Client: Which surface of the target does this nanobody cover?

Consultant: Mostly a stretch of strands and adjoining loops, rich in tryptophan and arginine, on a YwqK family antitoxin from a Verrucomicrobiota toxin-antitoxin system. All structures and binding outcomes here are computed, with no measurement to confirm them.

Client: The target sequence is: MKSLLVFFLMTSLPLLGAETKEVAIKSLQKRGEAGKQRHYLPDQNTPFTGKAVAYWHGGQKMTEISYKDGKRDGTKFHWYETGGKLSEINYKDGKHHGPLIAWNEFGQLRRKGTHVDGQMDGIWRNWYKGGQKENEATYIDGLMGTAIVWTPAGERCPETKVEDGNGIMVRYTEGGWPWLRITYRHGKMTGWRHFPPPPEEKSGPGEVTSVSPPPFQPFRLYCSSISLRPLRRL

The starting nanobody is: QLQLVESGGGLVQAGGSMRLSCAASRNIENYIMGWHRQAPGKQRELVAKILGDVPQYADSVKGRFTISRDNTKNTVYLQMNSLKVEDTAVYYCAAIDLFDGSRYWGQGTQVTVSS

A model of the two together, with the target as the first chain:
């Protein structure tokens, strides 16, 4: 008896009913007009209902997407190659709807929030590895209202201030360096700037090379020092 | 974890156009996506990058190149117009993870602009 049958005994999928149908993700075809497309199996005229799956090379499930009448409906799961859960994303009638949760490869929360009718809504949170909150932002109809950022050490980022959808958000690396600065206007990102990668580059060569800019110095409280802009490393 | 595969390169006459594609192995919404290039005997240089729907360009390509993304296809594009011989290079797709700064590179695709 093949090991695949053992894995399916708890679900009894192939032998019990149509709602347990599983197919390869790449076997599904989109058909129909833009905006009204549904997913079908190649030889079927009825939109697909069931689960579409993909696997890592070693046999661990990588992705599972639930469909109803050819549209994503229910939970989409994604797993790391090691078998840990990467994300759970909920859909209704083809749109993001309900909770979104993502984890890092150590099983710790990475991202959590909610969609309503395809749009980010309410409180959204992101975490660093180890469980320290990185940021917390609010959304209304997909537009950012507010944002708070913490460093990996748990200190509030003083430069981050987004109110009524306007302002600046600064994000940090796991090593505590500010690396991304984003400008918001009326809830939408209107500009952004990132700095070079983290201390591994800074501690390594020390030499400036071709197309890679030199590493940025750690972004401290002194990003407000405009007079130091020419000294700011890229 | 993330894998990037470029396509669409080849030979094109100066003044012509070409579109490069970069297929990602998973969702690209949480990445800064970009294109770099390396001409023979020169160092790799930034061409364009995009976060969300907000692009940035190197001065040498502004007005001629357009970066875009299609998150539903996990694909990033580089539309190159008014090509010049000096645009000849291997073009690499790149990604930077928004949350940890990890960088990922594709294998590259050759673009050759003949005069």
């Amino acid at each position: 008896m093949k090991s695949l049958l053992v894995f399916f005994l708890m679900t009894s999928l192939p032998l019990l009913g149509a709602e347990t149908k599983e197919v390869a993700i790449k076997s599904l075809q989109k058909r129909g007009e833009a905006g009204k497309q549904r997913h079908y199996l190649p030889d079927q005229n009825t939109p697909f209902t069931g689960k579409a799956v993909a696997y890592w090379h070693g046999g661990q499930k990588m992705t599972e997407i639930s469909y109803k009448d050819g549209k994503r409906d229910g939970t989409k799961f994604h797993w790391y190659e090691t078998g840990g859960k990467l994300s759970e994303i909920n859909y209704k009638d083809g749109k993001h709807h309900g909770p979104l949760i993502a984890w890092n490869e150590f099983g710790q929360l990475r991202r959590k929030g909610t969609h309503v009718d395809g749009q980010m809504d309410g409180i959204w949170r992101n975490w660093y590895k180890g469980g320290q909150k990185e940021n917390e932002a609010t959304y209304i109809d997909g537009l950012m209202g507010t944002a708070i950022v913490w460093t990996p050490a748990g200190e509030r980022c003083p430069e981050t201030k987004v109110e009524d959808g306007n302002g600046i958000m600064v994000r940090y690396t796991e090593g505590g360096w500010p690396w991304l600065r984003i400008t918001y206007r009326h809830g939408k990102m209107t500009g952004w700037r990132h700095f070079p990668p983290p201390p591994e580059e800074k501690s390594g060569p020390g030499e400036v090379t071709s197309v890679s800019p030199p590493p940025f110095q750690p972004f401290r409280l002194y990003c407000s020092s405009i007079s130091l802009r020419p000294l700011r490393r890229l | 974890q993330l894998q990037l595969v470029e396509s669409g390169g080849g030979l094109v006459q100066a003044g012509g156009s070409m579109r490069l594609s970069c297929a990602a192995s998973r969702n690209i919404e949480n990445y800064i996506m970009g294109w770099h290039r390396q001409a023979p005997g020169k160092q790799r240089e930034l061409v364009a990058k995009i976060l969300g729907d907000v692009p940035q360009y190197a001065d040498s390509v502004k007005g001629r190149f357009t970066i875009s993304r299609d998150n539903t296809k996990n694909t990033v594009y580089l539309q190159m117009n008014s090509l010049k011989v000096e645009d000849t290079a291997v073009y690499y797709c790149a990604a930077i993870d928004l949350f940890d700064g990890s960088r990922y590179w594709g294998q590259g695709t050759q673009v050759t602009v003949s005069s």

Numbering runs sequentially along each chain, changes are always in the binder, and the reference is the best design so far.

Binder Lys49 touches target Trp192 and hydrogen-bonds to His194, while Leu98 and Arg103 rest on target Trp179 and Pro197, respectively. Would switching to Lys49Thr+Leu98Ile+Arg103Trp improve our hit?

Consultant: No, it's a predicted setback. Thr49 keeps only target Trp192, Ile98 makes a backbone hydrogen bond to target Arg171, and Trp103 grazes target His194. The binder shifts and loses several packing contacts, which may explain the result.

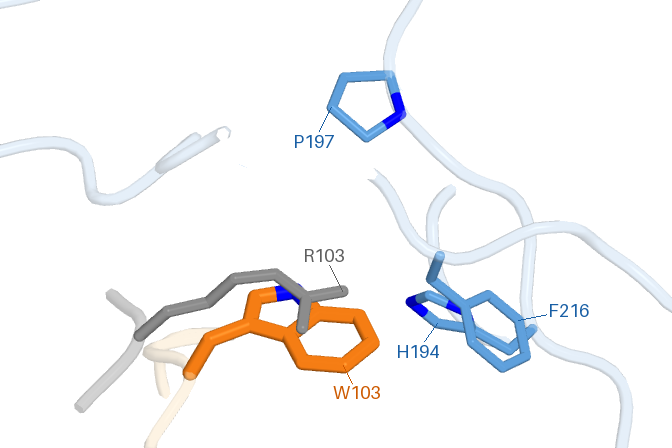
Arg103Trp, with the old side chain gray, the new one orange, and target His194, Pro197 and Phe216 blue. Only one of the repeated predictions is pictured each time, with dashes for its possible hydrogen bonds; the discussion ignores those that don't recur across predictions.

Client: Binder Ile50 brushes target Trp192, Leu51 nestles against target Leu180, Ile182, Met189 and Trp192, and Leu98 meets target Trp179. Does Ile50Met+Leu51Ile+Leu98His help or hurt?

Consultant: It hurts badly in the prediction. The mutant cannot be placed reliably, so there are no contacts to explain why.

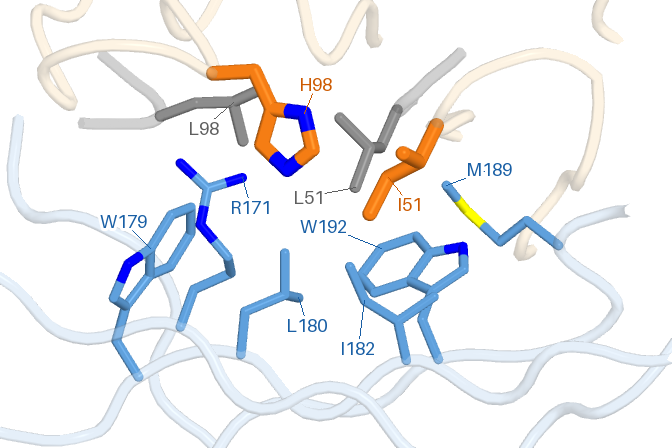
Leu51Ile+Leu98His, with target Trp179, Leu180, Met189 and Trp192.

Client: Gly101, in CDR3, has no lasting target contact. So if I introduce Gly101Lys, does binding go down?

Consultant: No, predicted binding goes up, making this the reference. Lys101 lies against target Thr173 and Trp179, and binder Phe99 gains target Arg111. Giving that position a long side chain apparently outweighs the contacts lost with target His194 as the binder moves.

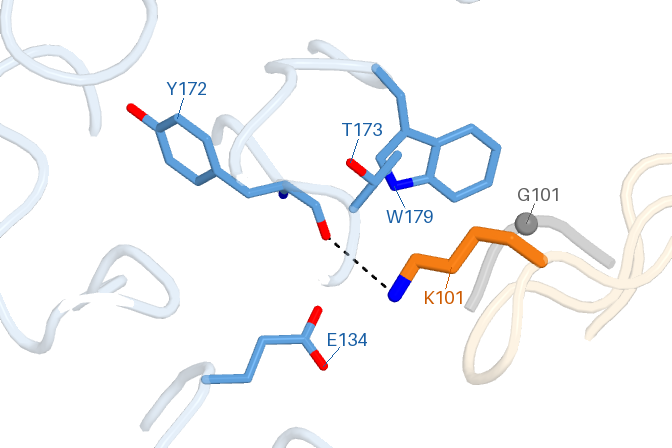
Gly101Lys, with target Glu134, Tyr172, Thr173 and Trp179.

Client: Binder Gln56 touches target Trp192 and hydrogen-bonds to its backbone; Ser102 and Arg103 currently have no steady partners. Is binding gained or reduced with Gln56Asn+Ser102Tyr+Arg103Glu?

Consultant: Gained, as computed, and all three carry forward. The shorter Asn56 keeps both interactions, Tyr102 and Glu103 find no steady partners, and binder Phe99 loses target Asn126. These contacts don't explain the gain.

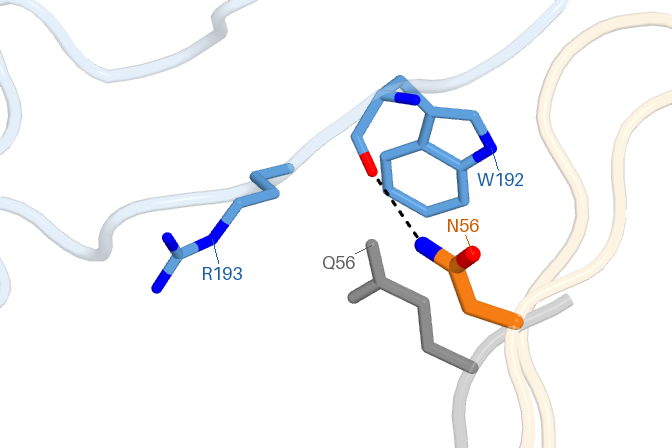
Gln56Asn, with target Trp192 and Arg193.

Client: Binder Leu98 touches target Trp179 and makes a backbone hydrogen bond to Arg171, while Phe99 leans on target Arg111. Would you expect Leu98Tyr+Phe99Gln to help engagement?

Consultant: No, I'd expect it to hinder engagement greatly. Tyr98 lies against target Arg171 and Trp179 without that bond, and Gln99 meets target Arg110 instead. Losing either the bond or the phenylalanine ring could be responsible.

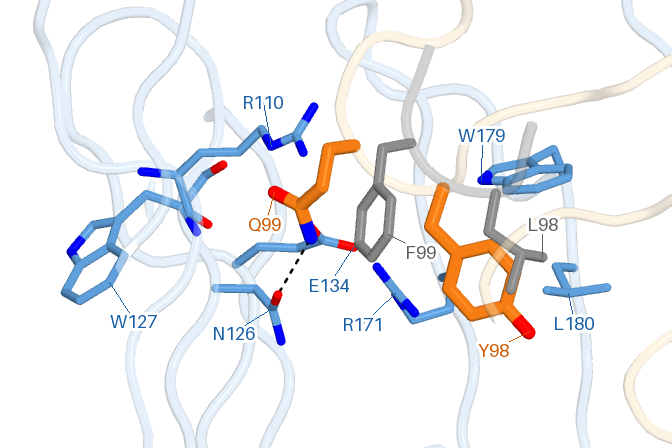
Leu98Tyr+Phe99Gln, with target Arg110, Asn126, Arg171 and Trp179.

Client: Binder Ile96 only skims target Trp179 and His194, and Asp97 has no steady contact now. Would Ile96Glu+Asp97Gly bind less well than the reference?

Consultant: No, it's predicted to bind far better and becomes the reference. Glu96 hydrogen-bonds to both target Trp179 and His194, while Gly97 grazes that tryptophan. A carboxylate can accept bonds from ring NH groups, which isoleucine cannot, and glycine may let the loop settle into its shifted position. Their separate contributions are unknown.

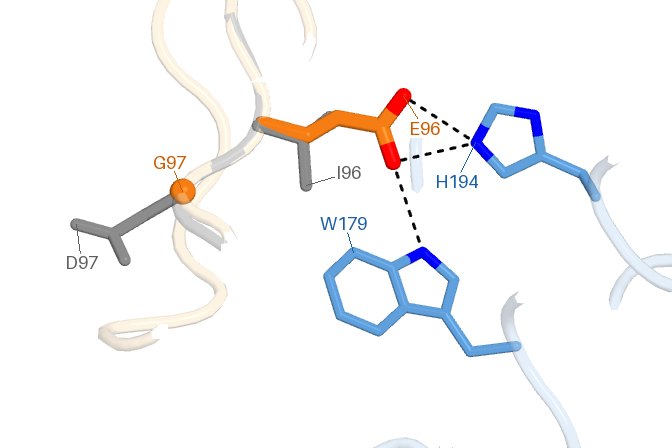
Ile96Glu+Asp97Gly, with target Trp179 and His194 and the old binder laid onto the new pose.

Client: Binder Tyr102 now hydrogen-bonds to target Glu105. Would swapping the reference for Tyr102Pro improve our hit?

Consultant: No, the prediction is a setback. Pro102 holds no steady contact, and binder Lys101 loses interactions it has in the reference, including a salt bridge to target Glu134. Proline lacks the hydroxyl and probably reshapes the loop.

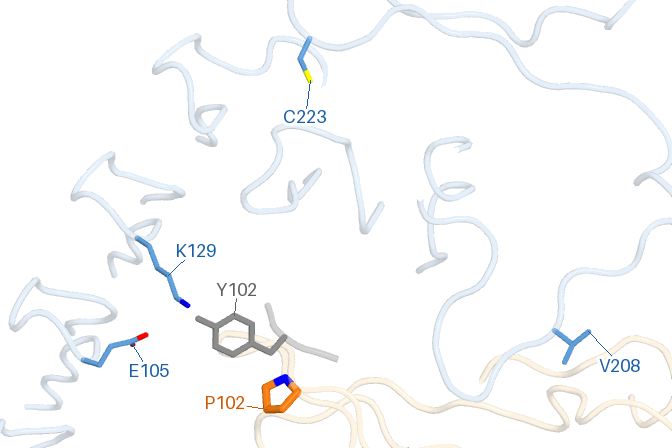
Tyr102Pro, with target Glu105 and Lys129.

Client: Binder Asn56 bonds to target Trp192's backbone, and Phe99 lies against target Arg110, Arg111 and Asn126. Does Asn56Leu+Phe99Thr help or hurt?

Consultant: It hurts predicted binding severely. Leu56 still touches that tryptophan, but its side chain cannot hydrogen-bond. Thr99 moves to target Tyr128, Glu134 and Glu174, and binder Glu96, Leu98 and Lys101 each lose a polar interaction. Either change could drive this rearrangement.

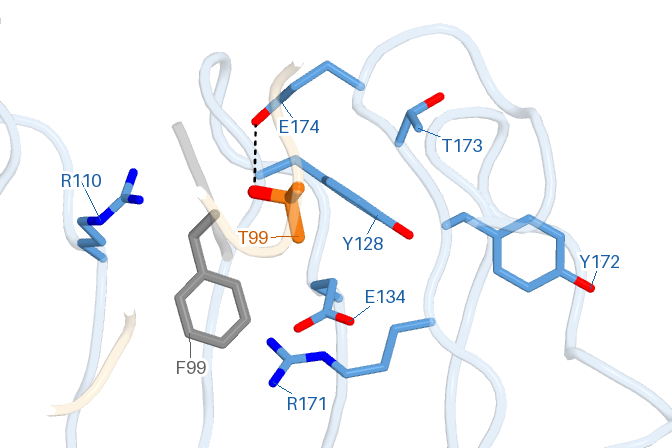
Phe99Thr, with target Arg110, Tyr128, Glu134 and Glu174 and the old binder laid onto the new pose.

Client: Binder Leu51 sits against target Met189 and Trp192. If I introduce Leu51Ile alone, does binding go down?

Consultant: Yes, modelled binding drops. Ile51 keeps both partners, but the binder shifts, losing packing against target Arg110 and Glu174. Branching nearer the backbone may fit less well here.

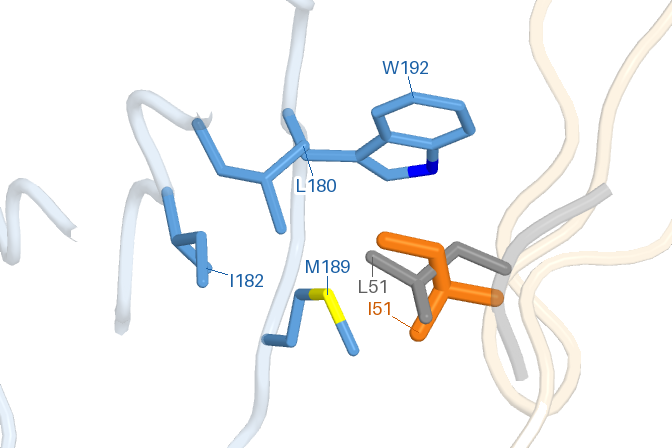
Leu51Ile, with target Leu180, Ile182, Met189 and Trp192.

Client: Binder Gly52 brushes target Met189, Leu98 bonds to target Arg171, and Phe99 covers target Arg110, Arg111 and Asn126. Is binding gained or reduced with Gly52Asp+Leu98Ile+Phe99Asn?

Consultant: Reduced, by prediction. Asp52 rests on the methionine and Ile98 keeps the backbone bond, but Asn99 retains only target Arg111. Losing the broad aromatic face is a plausible cause, though it isn't isolated.

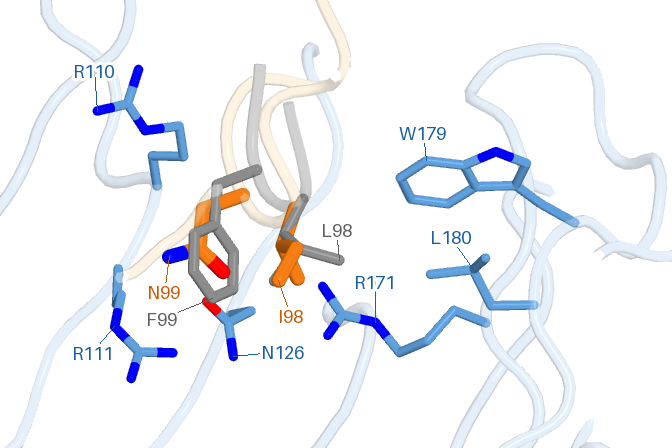
Leu98Ile+Phe99Asn, with target Arg110, Arg111, Asn126 and Arg171.

Client: Binder Val54 touches target Met189, Thr190 and Trp192, with a backbone hydrogen bond to the last. Would you expect Val54Leu to help engagement?

Consultant: No, predicted engagement seems unaffected, so valine stays. Leu54 keeps those contacts and adds target Gly191. Either hydrophobic side chain apparently suffices while the backbone bond holds.

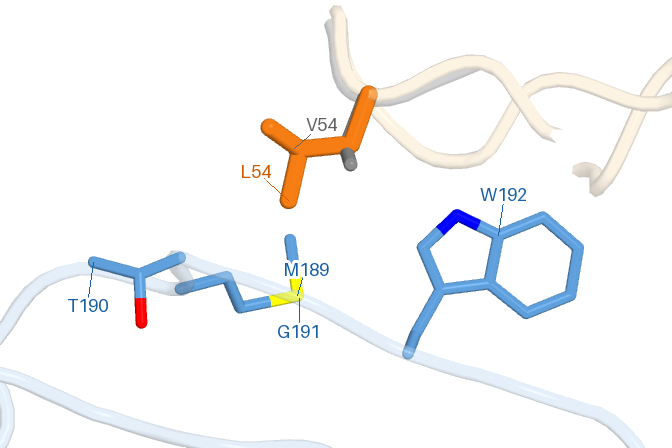
Val54Leu, with target Met189, Thr190, Gly191 and Trp192.

Client: Ile32, in CDR1, contacts target Leu180 and Trp192, and binder Phe99 has its same three partners. Would Ile32Glu+Phe99Ile bind less well than the reference?

Consultant: Yes, far less well, as computed. No reliable arrangement emerges, so blaming a charge on hydrophobic surface, or the missing ring, is conjecture.

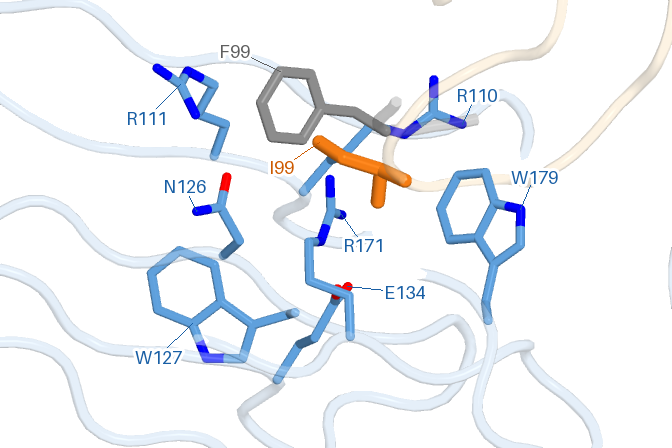
Phe99Ile, laid onto the earlier design's pose, with target Arg110, Arg111 and Asn126.

Client: Binder Gly97 only grazes target Trp179. Would switching to Gly97Leu improve our hit?

Consultant: No, it's a large predicted setback. Leu97 also just grazes it, while the binder shifts, breaking Glu96's bond to target Trp179 and Lys101's salt bridge to target Glu134. The loop probably needs glycine's small size or flexibility.

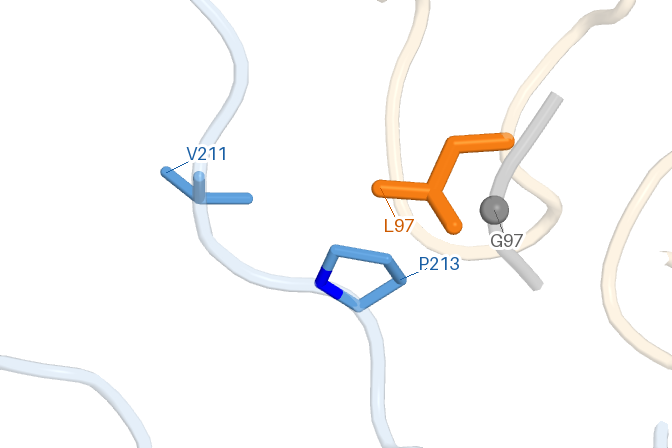
Gly97Leu, with target Val211 and Pro213.

Client: Binder Glu96 bonds to target Trp179 and His194, whereas Glu103 has no steady partner. Does Glu96Asp+Glu103Asp help or hurt?

Consultant: It's predicted to hurt greatly. Asp96 loses both bonds, merely brushing target His194, and Asp103 skims target Val208. Charge is unchanged, suggesting that aspartate is too short at 96, although both changes could contribute.

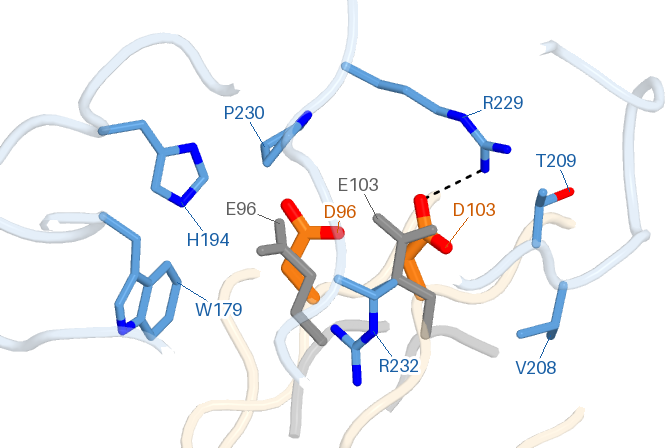
Glu96Asp+Glu103Asp, with target Trp179, His194 and Val208.

Client: Binder Glu96 has those same bonds, and Leu98 its backbone bond to target Arg171. If I introduce Glu96Ser+Leu98Ile, does binding go down?

Consultant: Yes, computed binding drops sharply. Ser96 makes no lasting contact, and Ile98 scarcely reaches target Arg171 and Trp179. This again suggests that reach matters at 96, though Leu98Ile may share the blame.

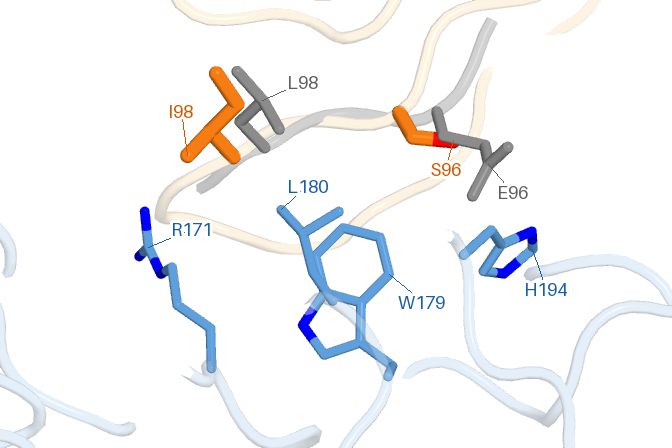
Glu96Ser+Leu98Ile, with target Arg171, Trp179, Leu180 and His194.

Client: Which design comes out best?

Consultant: The one carrying Gln56Asn+Ile96Glu+Asp97Gly+Gly101Lys+Ser102Tyr+Arg103Glu. It is predicted to bind far better than the start, with a confidently modelled interface.

Its sequence is: QLQLVESGGGLVQAGGSMRLSCAASRNIENYIMGWHRQAPGKQRELVAKILGDVPNYADSVKGRFTISRDNTKNTVYLQMNSLKVEDTAVYYCAAEGLFDKYEYWGQGTQVTVSS

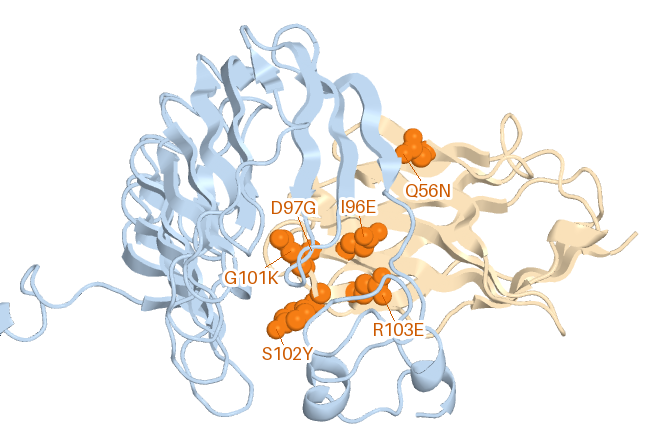
The final complex, with the target pale blue, the binder pale orange and the changed side chains as orange spheres.

Client: So what does this target want from a binder?

Consultant: The predictions favor hydrophobic side chains at binder positions 32, 51 and 54 around target Trp192, with Lys49 alongside and Asn56 bonding to that tryptophan's backbone.

In CDR3, they favor Glu96 reaching target Trp179 and His194, glycine at 97, and Leu98's backbone bond to target Arg171. They also favor aromatic Phe99 against target Arg110, Arg111 and Asn126, positive Lys101 pairing with target Glu134 and Glu174, and Tyr102 bonding to target Glu105.

They argue against isoleucine at 51, leucine at 97 and proline at 102. Shortening Glu96 or replacing Phe99 also looks unfavorable, though that evidence comes only from combined changes.